The target is a DNA endonuclease I-HmuI-like NUMOD-like domain-containing protein, with this sequence: MKCEYIRGTDYLIYEDSTVISPKGRTISPWKENNTGYYLFRVRRNKKPLCLRLHRILAESFLDNPKGYTYVCHLNDIKDDNRLENLAWGMPPKNAQEGYDNGCYAYPTRRFYGVKVVCHMTEKVFIFKSIRSCADSLKLNRKNISAVLKGKKTNTYPFDFEYFEMPND

The site lies toward its C-terminus. It includes strand residues Cys118, Lys123, Phe125 and Phe158, helical residues Ser136, Leu137 and Asn143, and loops spanning His119 to Thr121, Lys138 to Asn140, and Thr155 to Pro157.

The starting design is a helical minibinder of 82 residues: MTEKEKRELHKQLDLIMEKHLGNPDDATLNKLNQYADKFVEKYGKEDVLQAFEDYYEEKGDMSEAEIFILATMHQRAKMLPQ

This is the structural model for those sequences.
């Protein structure tokens, strides 16, 4: 069974979701009532840090070649943290777009969307359009468009670039 | 930074998220920079940067808009002198 060190710690996580402390104790996650996600606590640089189990499993064991930033439960059951039920994806859209939860499939037609890279986290966000990007980030669409076109100096903590959306 | 101070800073971040999660404009960005300046003045640059990074890690699935707010303040704090 594969295991990995949790980034920046001496804790081990296994593919079956088992977490082992540096002293060899099994860490028991608990369910956060407000969200339904399972959490556990580690120490990183001698300071406590609370982590989400499904996120750490995906970061440790699931390839993310497309650079998605959200981890979805495929059956929408948040306490089912088996690896086969987890996938990298996009966050849900608002109800206006008809999405509820889970992974958002990209359109089958070729479009240019927007790739966003956060300076702080280096995580990548993929949006199908400038409008979707602006709506998700709560930013002005015209400002994002101007930055993309090189008409405005980028002062945001994100890098923006056009991104050719995959057909699948 | 003590654990108590970090928890207080994280509570302030929750309030900032609640207040400013919307359509950030130049005035909102200036306010976020002011928050970052005050945090650095009170707690010191390195502790604030680490506390922001811990906030991101502990929250898990933050929305893109929440990440923007946090990353704006992080970028500002990083540019400040010690």
């Amino acid at each position: 069974m594969k295991c990995e060190y949790i980034r920046g710690t001496d804790y081990l996580i296994y593919e079956d979701s088992t977490v082992i402390s540096p002293k060899g104790r099994t860490i028991s996650p608990w369910k956060e009532n407000n969200t339904g996600y399972y959490l556990f606590r580690v120490r990183r640089n001698k300071k406590p840090l609370c982590l989400r189990l499904h996120r750490i499993l995906a970061e440790s064991f699931l390839d993310n070649p497309k650079g998605y930033t959200y981890v979805c439960h495929l059956n929408d059951i948040k306490d089912d943290n088996r690896l086969e039920n987890l996938a990298w994806g996009m966050p849900p859209k608002n109800a206006q777009e008809g999405y509820d939860n889970g992974c958002y499939a990209y359109p089958t037609r070729r479009f240019y969307g927007v790739k966003v890279v956060c300076h702080m986290t280096e995580k990548v966000f993929i949006f199908k359009s400038i409008r979707s990007c602006a709506d998700s980030l709560k930013l002005n669409r015209k400002n994002i468009s101007a930055v993309l076109k090189g008409k405005k100096t980028n002062t945001y903590p994100f890098d923006f670039e056009y991104f050719e959306m995959p057909n699948d | 930074m003590t654990e108590k101070e970090k928890r207080e800073l994280h509570k302030q971040l929750d309030l900032i998220m609640e207040k400013h999660l919307g359509n950030p404009d130049d005035a909102t960005l200036n306010k976020l920079n002011q928050y970052a300046d005050k945090f650095v003045e009170k707690y010191g640059k390195e502790d604030v940067l680490q506390a922001f990074e811990d906030y991101y890690e502990e929250k898990g699935d933050m929305s893109e808009a929440e990440i923007f707010i946090l990353a704006t303040m992080h970028q500002r704090a990083k540019m400040l002198p010690q």

All structures here are predicted, and the binding outcomes are computed from their interfaces rather than measured. Each mutant is compared with the parent sequence, meaning the best design so far.

## F68Y/A71G

What happens when F68Y/A71G alters the binder's fourth helix? The starting design cannot be placed reliably on the target, so the contacts of Phe68 and Ala71 are unknown. The mutant scores below the parent sequence and is dropped. Its placement is also uncertain. Glycine may loosen the helix, or tyrosine's hydroxyl may be awkward to bury, but the two effects cannot be separated.

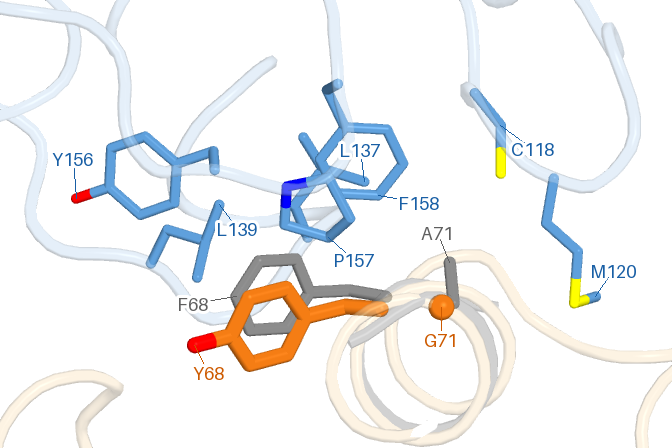
F68Y/A71G, with old side chains gray, new ones orange and target residues blue, including Met120, Leu139, Pro157 and Phe158. Here and below, any dashes link polar atoms that lie close in one sampled model; the text counts only contacts that most of the models share.

## T72H/H74L

How does T72H/H74L fare in the same helix? Neither Thr72 nor His74 has an identifiable target partner. The pair is predicted to weaken binding and is set aside. The mutant also lacks a dependable placement, so contacts offer no explanation.

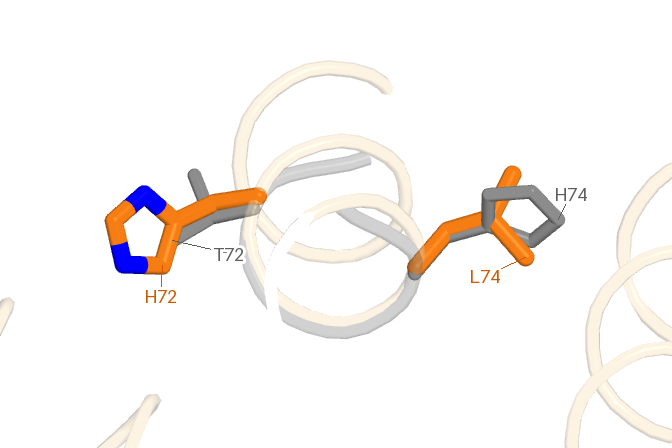
T72H/H74L, with the old binder laid onto the new pose and no target residue near enough to draw.

## F52M

Does F52M, which trades a ring for a flexible hydrophobic chain in helix 3, matter? What Phe52 touches is unknown. The mutant scores about level with the parent sequence, remains uncertainly docked and is not kept.

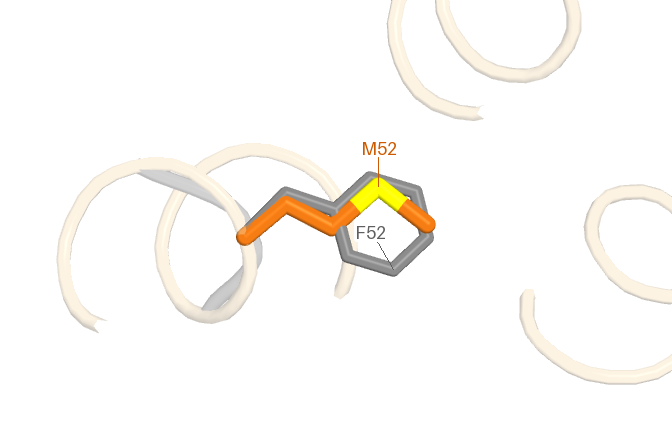
F52M, with the old binder overlaid on the new pose and no target residue within drawing range.

## P24E

What does P24E do in the binder loop before helix 2? Pro24 has no assignable contacts in the parent sequence. Predicted binding is essentially unchanged, and proline stays. The mutant does settle on the target, where Glu24 lies against Leu139, Asn140 and Tyr156, hydrogen bonding to Tyr156 and the Asn140 backbone. Plausible contacts alone do not ensure a gain.

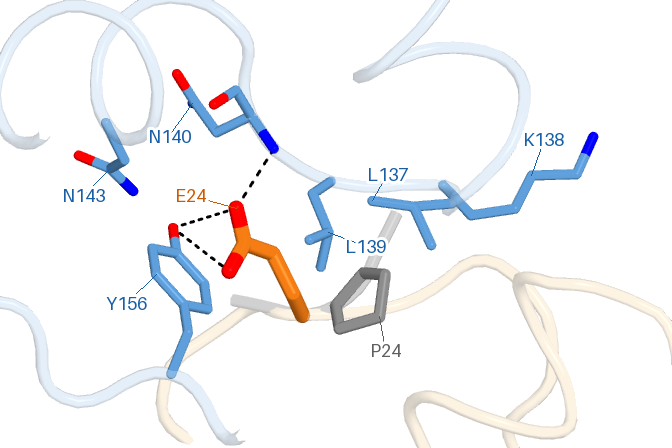
P24E beside target residues Leu139, Asn140 and Tyr156.

## L29K/I67T

What if L29K/I67T makes two hydrophobic positions polar? Leu29 in helix 2 and Ile67 in helix 4 have no defined target partners at this stage. The mutant scores about the same and is not carried forward. With neither design reliably docked, this says little about what these positions need.

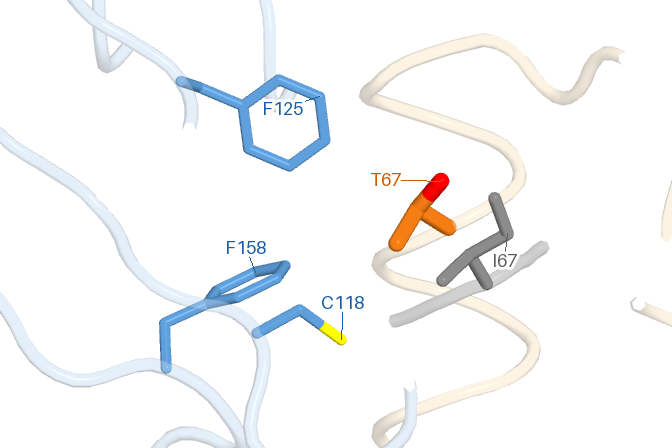
The I67T change near target residues Cys118, Phe125 and Phe158.

## E53M

How does the binder respond to E53M in helix 3? The contacts of Glu53 are undetermined. This mutant is a better predicted binder and becomes the parent sequence. It adopts a defined pose, with Met53 resting against the target's Met120. A flexible nonpolar side chain probably suits that hydrophobic neighbour better than a carboxylate, which is costly to remove from water.

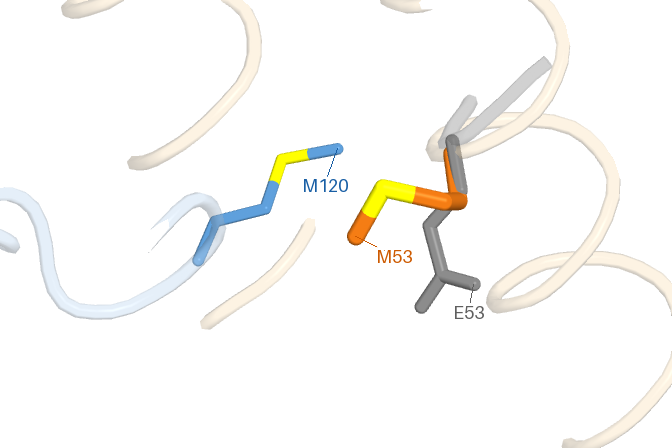
E53M next to the target's Met120.

## E64P

What follows from E64P, near the start of helix 4? Glu64 lies against the target's Phe125 and Leu137. The change is predicted to strengthen binding and is kept. Pro64 meets the target's Phe125 and Phe127, and binder Ala65 gains a backbone-to-backbone hydrogen bond with target Ser136, although binder Gln75 loses its bond to target His119. Proline is often comfortable in a helix's first turn, and its nonpolar ring likely suits these aromatic partners.

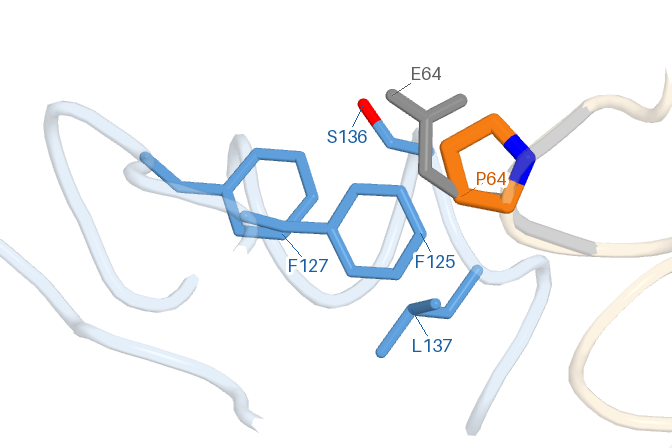
E64P with target residues Phe125, Phe127, Ser136 and Leu137, the old binder laid onto the new pose.

## K59T

Does K59T in helix 3 make a difference? Lys59 makes no consistent contact with the target. The mutant scores far below the parent sequence and is dropped. It can no longer be placed with confidence. No lost lysine contact accounts for this, but threonine branches close to the backbone and may destabilize the helix that carries Met53.

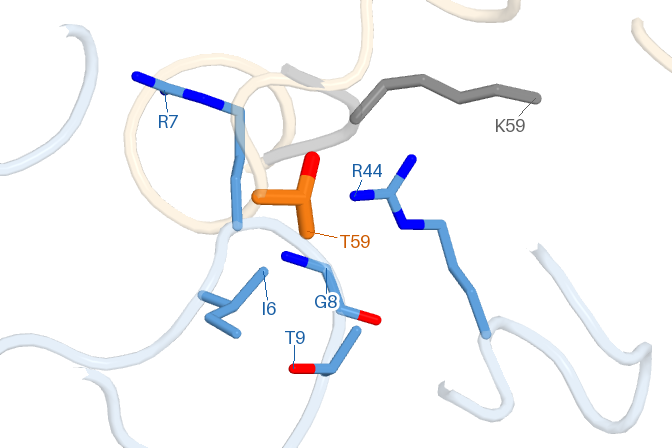
K59T laid onto the earlier design's pose, near target residues including Arg7 and Arg44.

## Q75F

What comes of putting an aromatic ring in helix 4 with Q75F? Gln75 hydrogen bonds to the backbone of target Thr155 and leans on Pro157. The mutant is a much poorer predicted binder, so glutamine stays. The pose shifts, and Phe75 only grazes Pro157. The likely cost is a lost hydrogen bond with little packing in return.

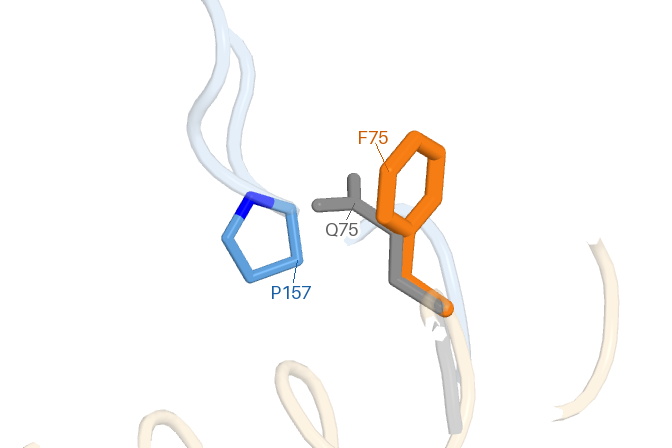
Q75F near the target's Pro157, with the old binder overlaid on the new pose.

## K59Q

How does K59Q compare with the parent sequence? It again replaces Lys59, which has no regular target partner. Predicted binding holds about steady, and lysine is retained. Gln59 likewise finds no lasting contact, and the hydrogen bond between binder Ala65 and target Ser136 disappears without evident cost. Since losing the charge is tolerated, threonine's shape is the likelier problem in K59T.

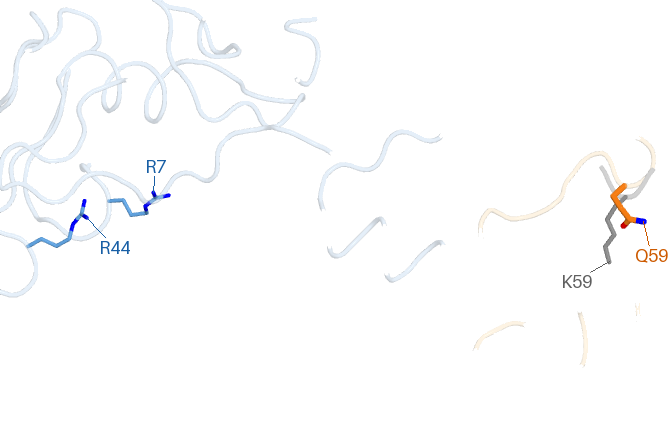
K59Q with target residues Arg7 and Arg44.

## E58Q

What about E58Q, which removes the neighbouring negative charge? Glu58, in helix 3, does not consistently reach the target. The mutant scores on a par with the parent sequence and is not adopted. Gln58 also stays clear, suggesting that this charge matters little to the interface.

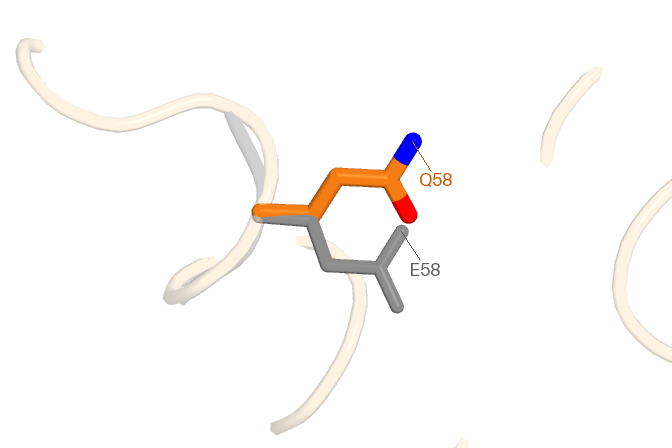
E58Q, with the old binder laid onto the new pose and no target residue close enough to show.

## G22K/F68M

What results from pairing a loop change with a helix 4 change in G22K/F68M? Gly22 just brushes the target's Lys138, while Phe68 sits against its Leu139, Tyr156, Pro157 and Phe158. The mutant scores above the parent sequence and takes its place.

In a shifted pose, Lys22 has no persistent contact and Met68 keeps Leu139 and Phe158. Binder residues Pro24, Ala65 and Ile67 lose their packing against target Leu139, Leu137 and Phe158, respectively. These losses do not explain the gain. Methionine may fit more easily, or lysine may alter the loop, but neither can be credited alone.

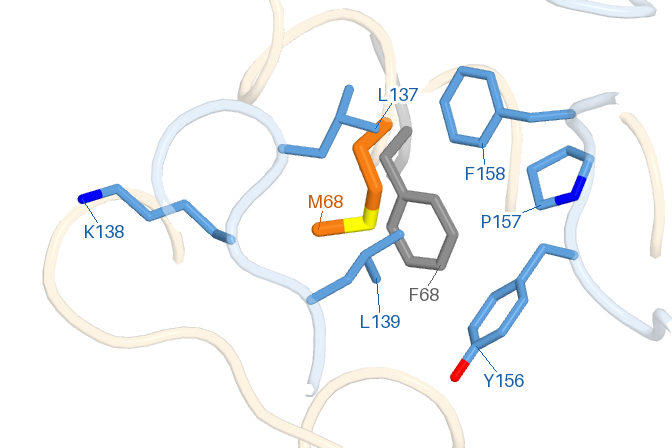
The F68M change among target residues Leu139, Tyr156, Pro157 and Phe158.

## P24L

Is the binder's loop sensitive to P24L? Pro24 now rests against target Lys138. The mutant is a comparable predicted binder, and proline remains. Leu24 keeps that contact and adds a backbone hydrogen bond with the Lys138 backbone. As the pose moves, binder Ile67 reaches target Phe158, and binder Met68 reaches Tyr156 and Pro157. The loss of proline's rigidity may offset these additions.

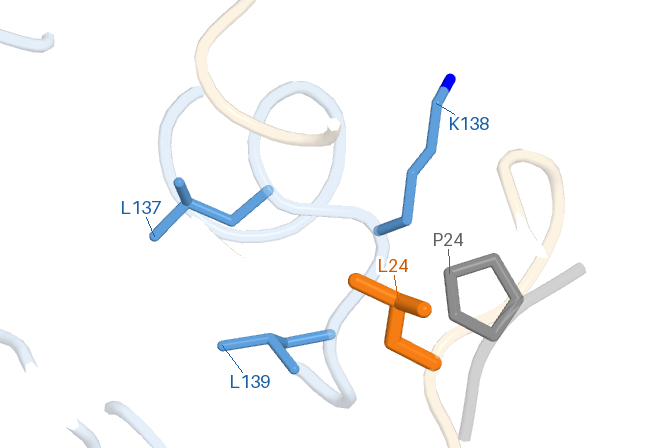
P24L beside target residues Leu137, Lys138 and Leu139, with the old binder overlaid on the new pose.

## P24Y

Where does P24Y rank? It replaces the same loop proline that touches target Lys138. The change is predicted to weaken binding and is discarded. Tyr24 bonds backbone to backbone with Lys138 and presses against the target's Leu139 and Tyr156. Binder Ile67 and Met68 pick up target Phe158 and Pro157, respectively, but Ala65 loses its bond to target Ser136. That loss is tolerated in K59Q, so it is an incomplete explanation. Perhaps the ring is harder to accommodate than leucine or glutamate.

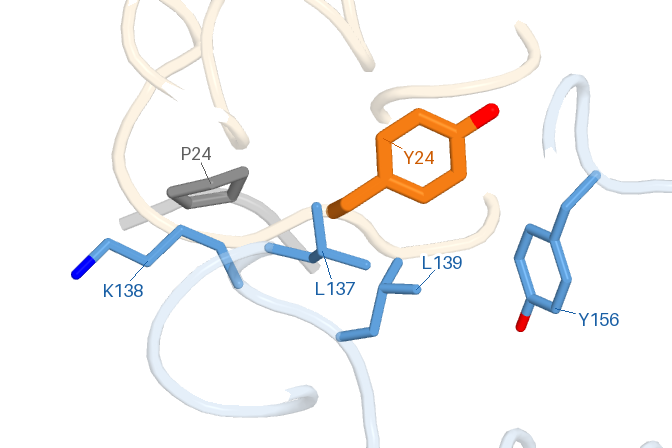
P24Y with target residues Leu137, Lys138, Leu139 and Tyr156.

## D26E

What does lengthening an acidic side chain in helix 2 through D26E do? Asp26 hydrogen bonds to target Asn143. Predicted binding hardly moves, and aspartate stays. Glu26 instead lies against target Asn140 and hydrogen bonds to its backbone and to Tyr156, apparently an even exchange of polar contacts.

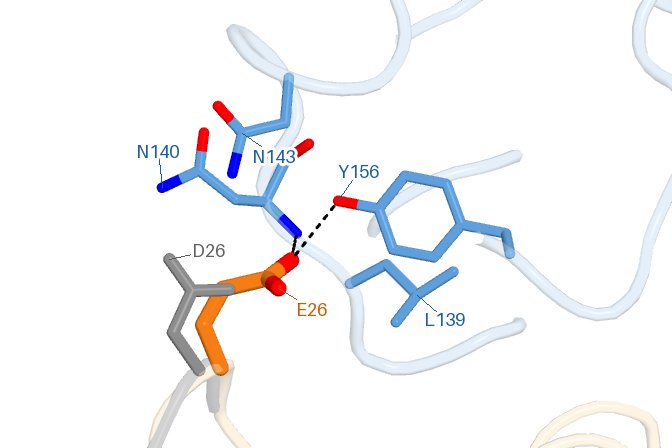
D26E near target residues Leu139, Asn140, Asn143 and Tyr156.

## What the predictions favor

The best design carries G22K/E53M/E64P/F68M, scores far above the start and has a confidently predicted interface: MTEKEKRELHKQLDLIMEKHLKNPDDATLNKLNQYADKFVEKYGKEDVLQAFMDYYEEKGDMSPAEIMILATMHQRAKMLPQ

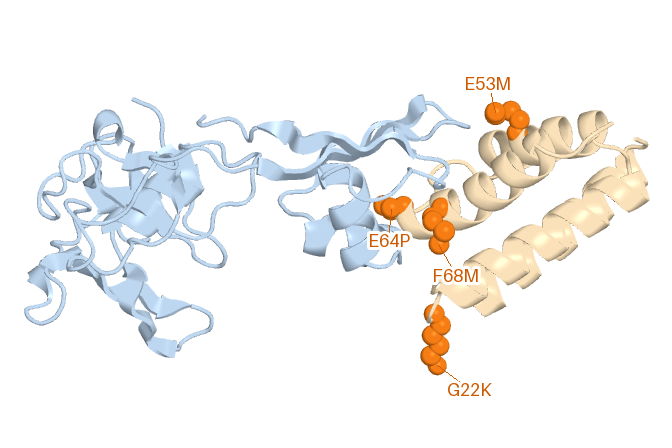
The final complex, with the target pale blue, the binder pale orange and side chains that differ from the start as orange spheres.

The predictions favor a mostly hydrophobic face centred on binder helix 4. Pro64 and Ile67 cover target Phe125, with Ile67 also reaching Cys118 and Lys123. Met68 meets target Leu139 and Phe158, and the small Ala71 fits against Pro157. Binder Met53, Leu70 and His74 gather around target Met120, while binder Tyr56 and Leu29 rest on Thr121 and Tyr156, respectively. The clearest single gains come from replacing glutamate with methionine at 53 and proline at 64. Met68 is supported only together with Lys22.

Hydrogen bonds border this face, linking binder Gln75 to the Thr155 backbone, the Ala65 backbone to Ser136, and Asp26 to Asn143. Position 75 appears to need a hydrogen-bonding side chain, whereas 26 accepts either acid and 24 accepts proline or leucine. The predictions disfavor phenylalanine at 75, tyrosine at 24 and threonine at 59, where a helix-friendly residue seems to matter even without steady contact with the target.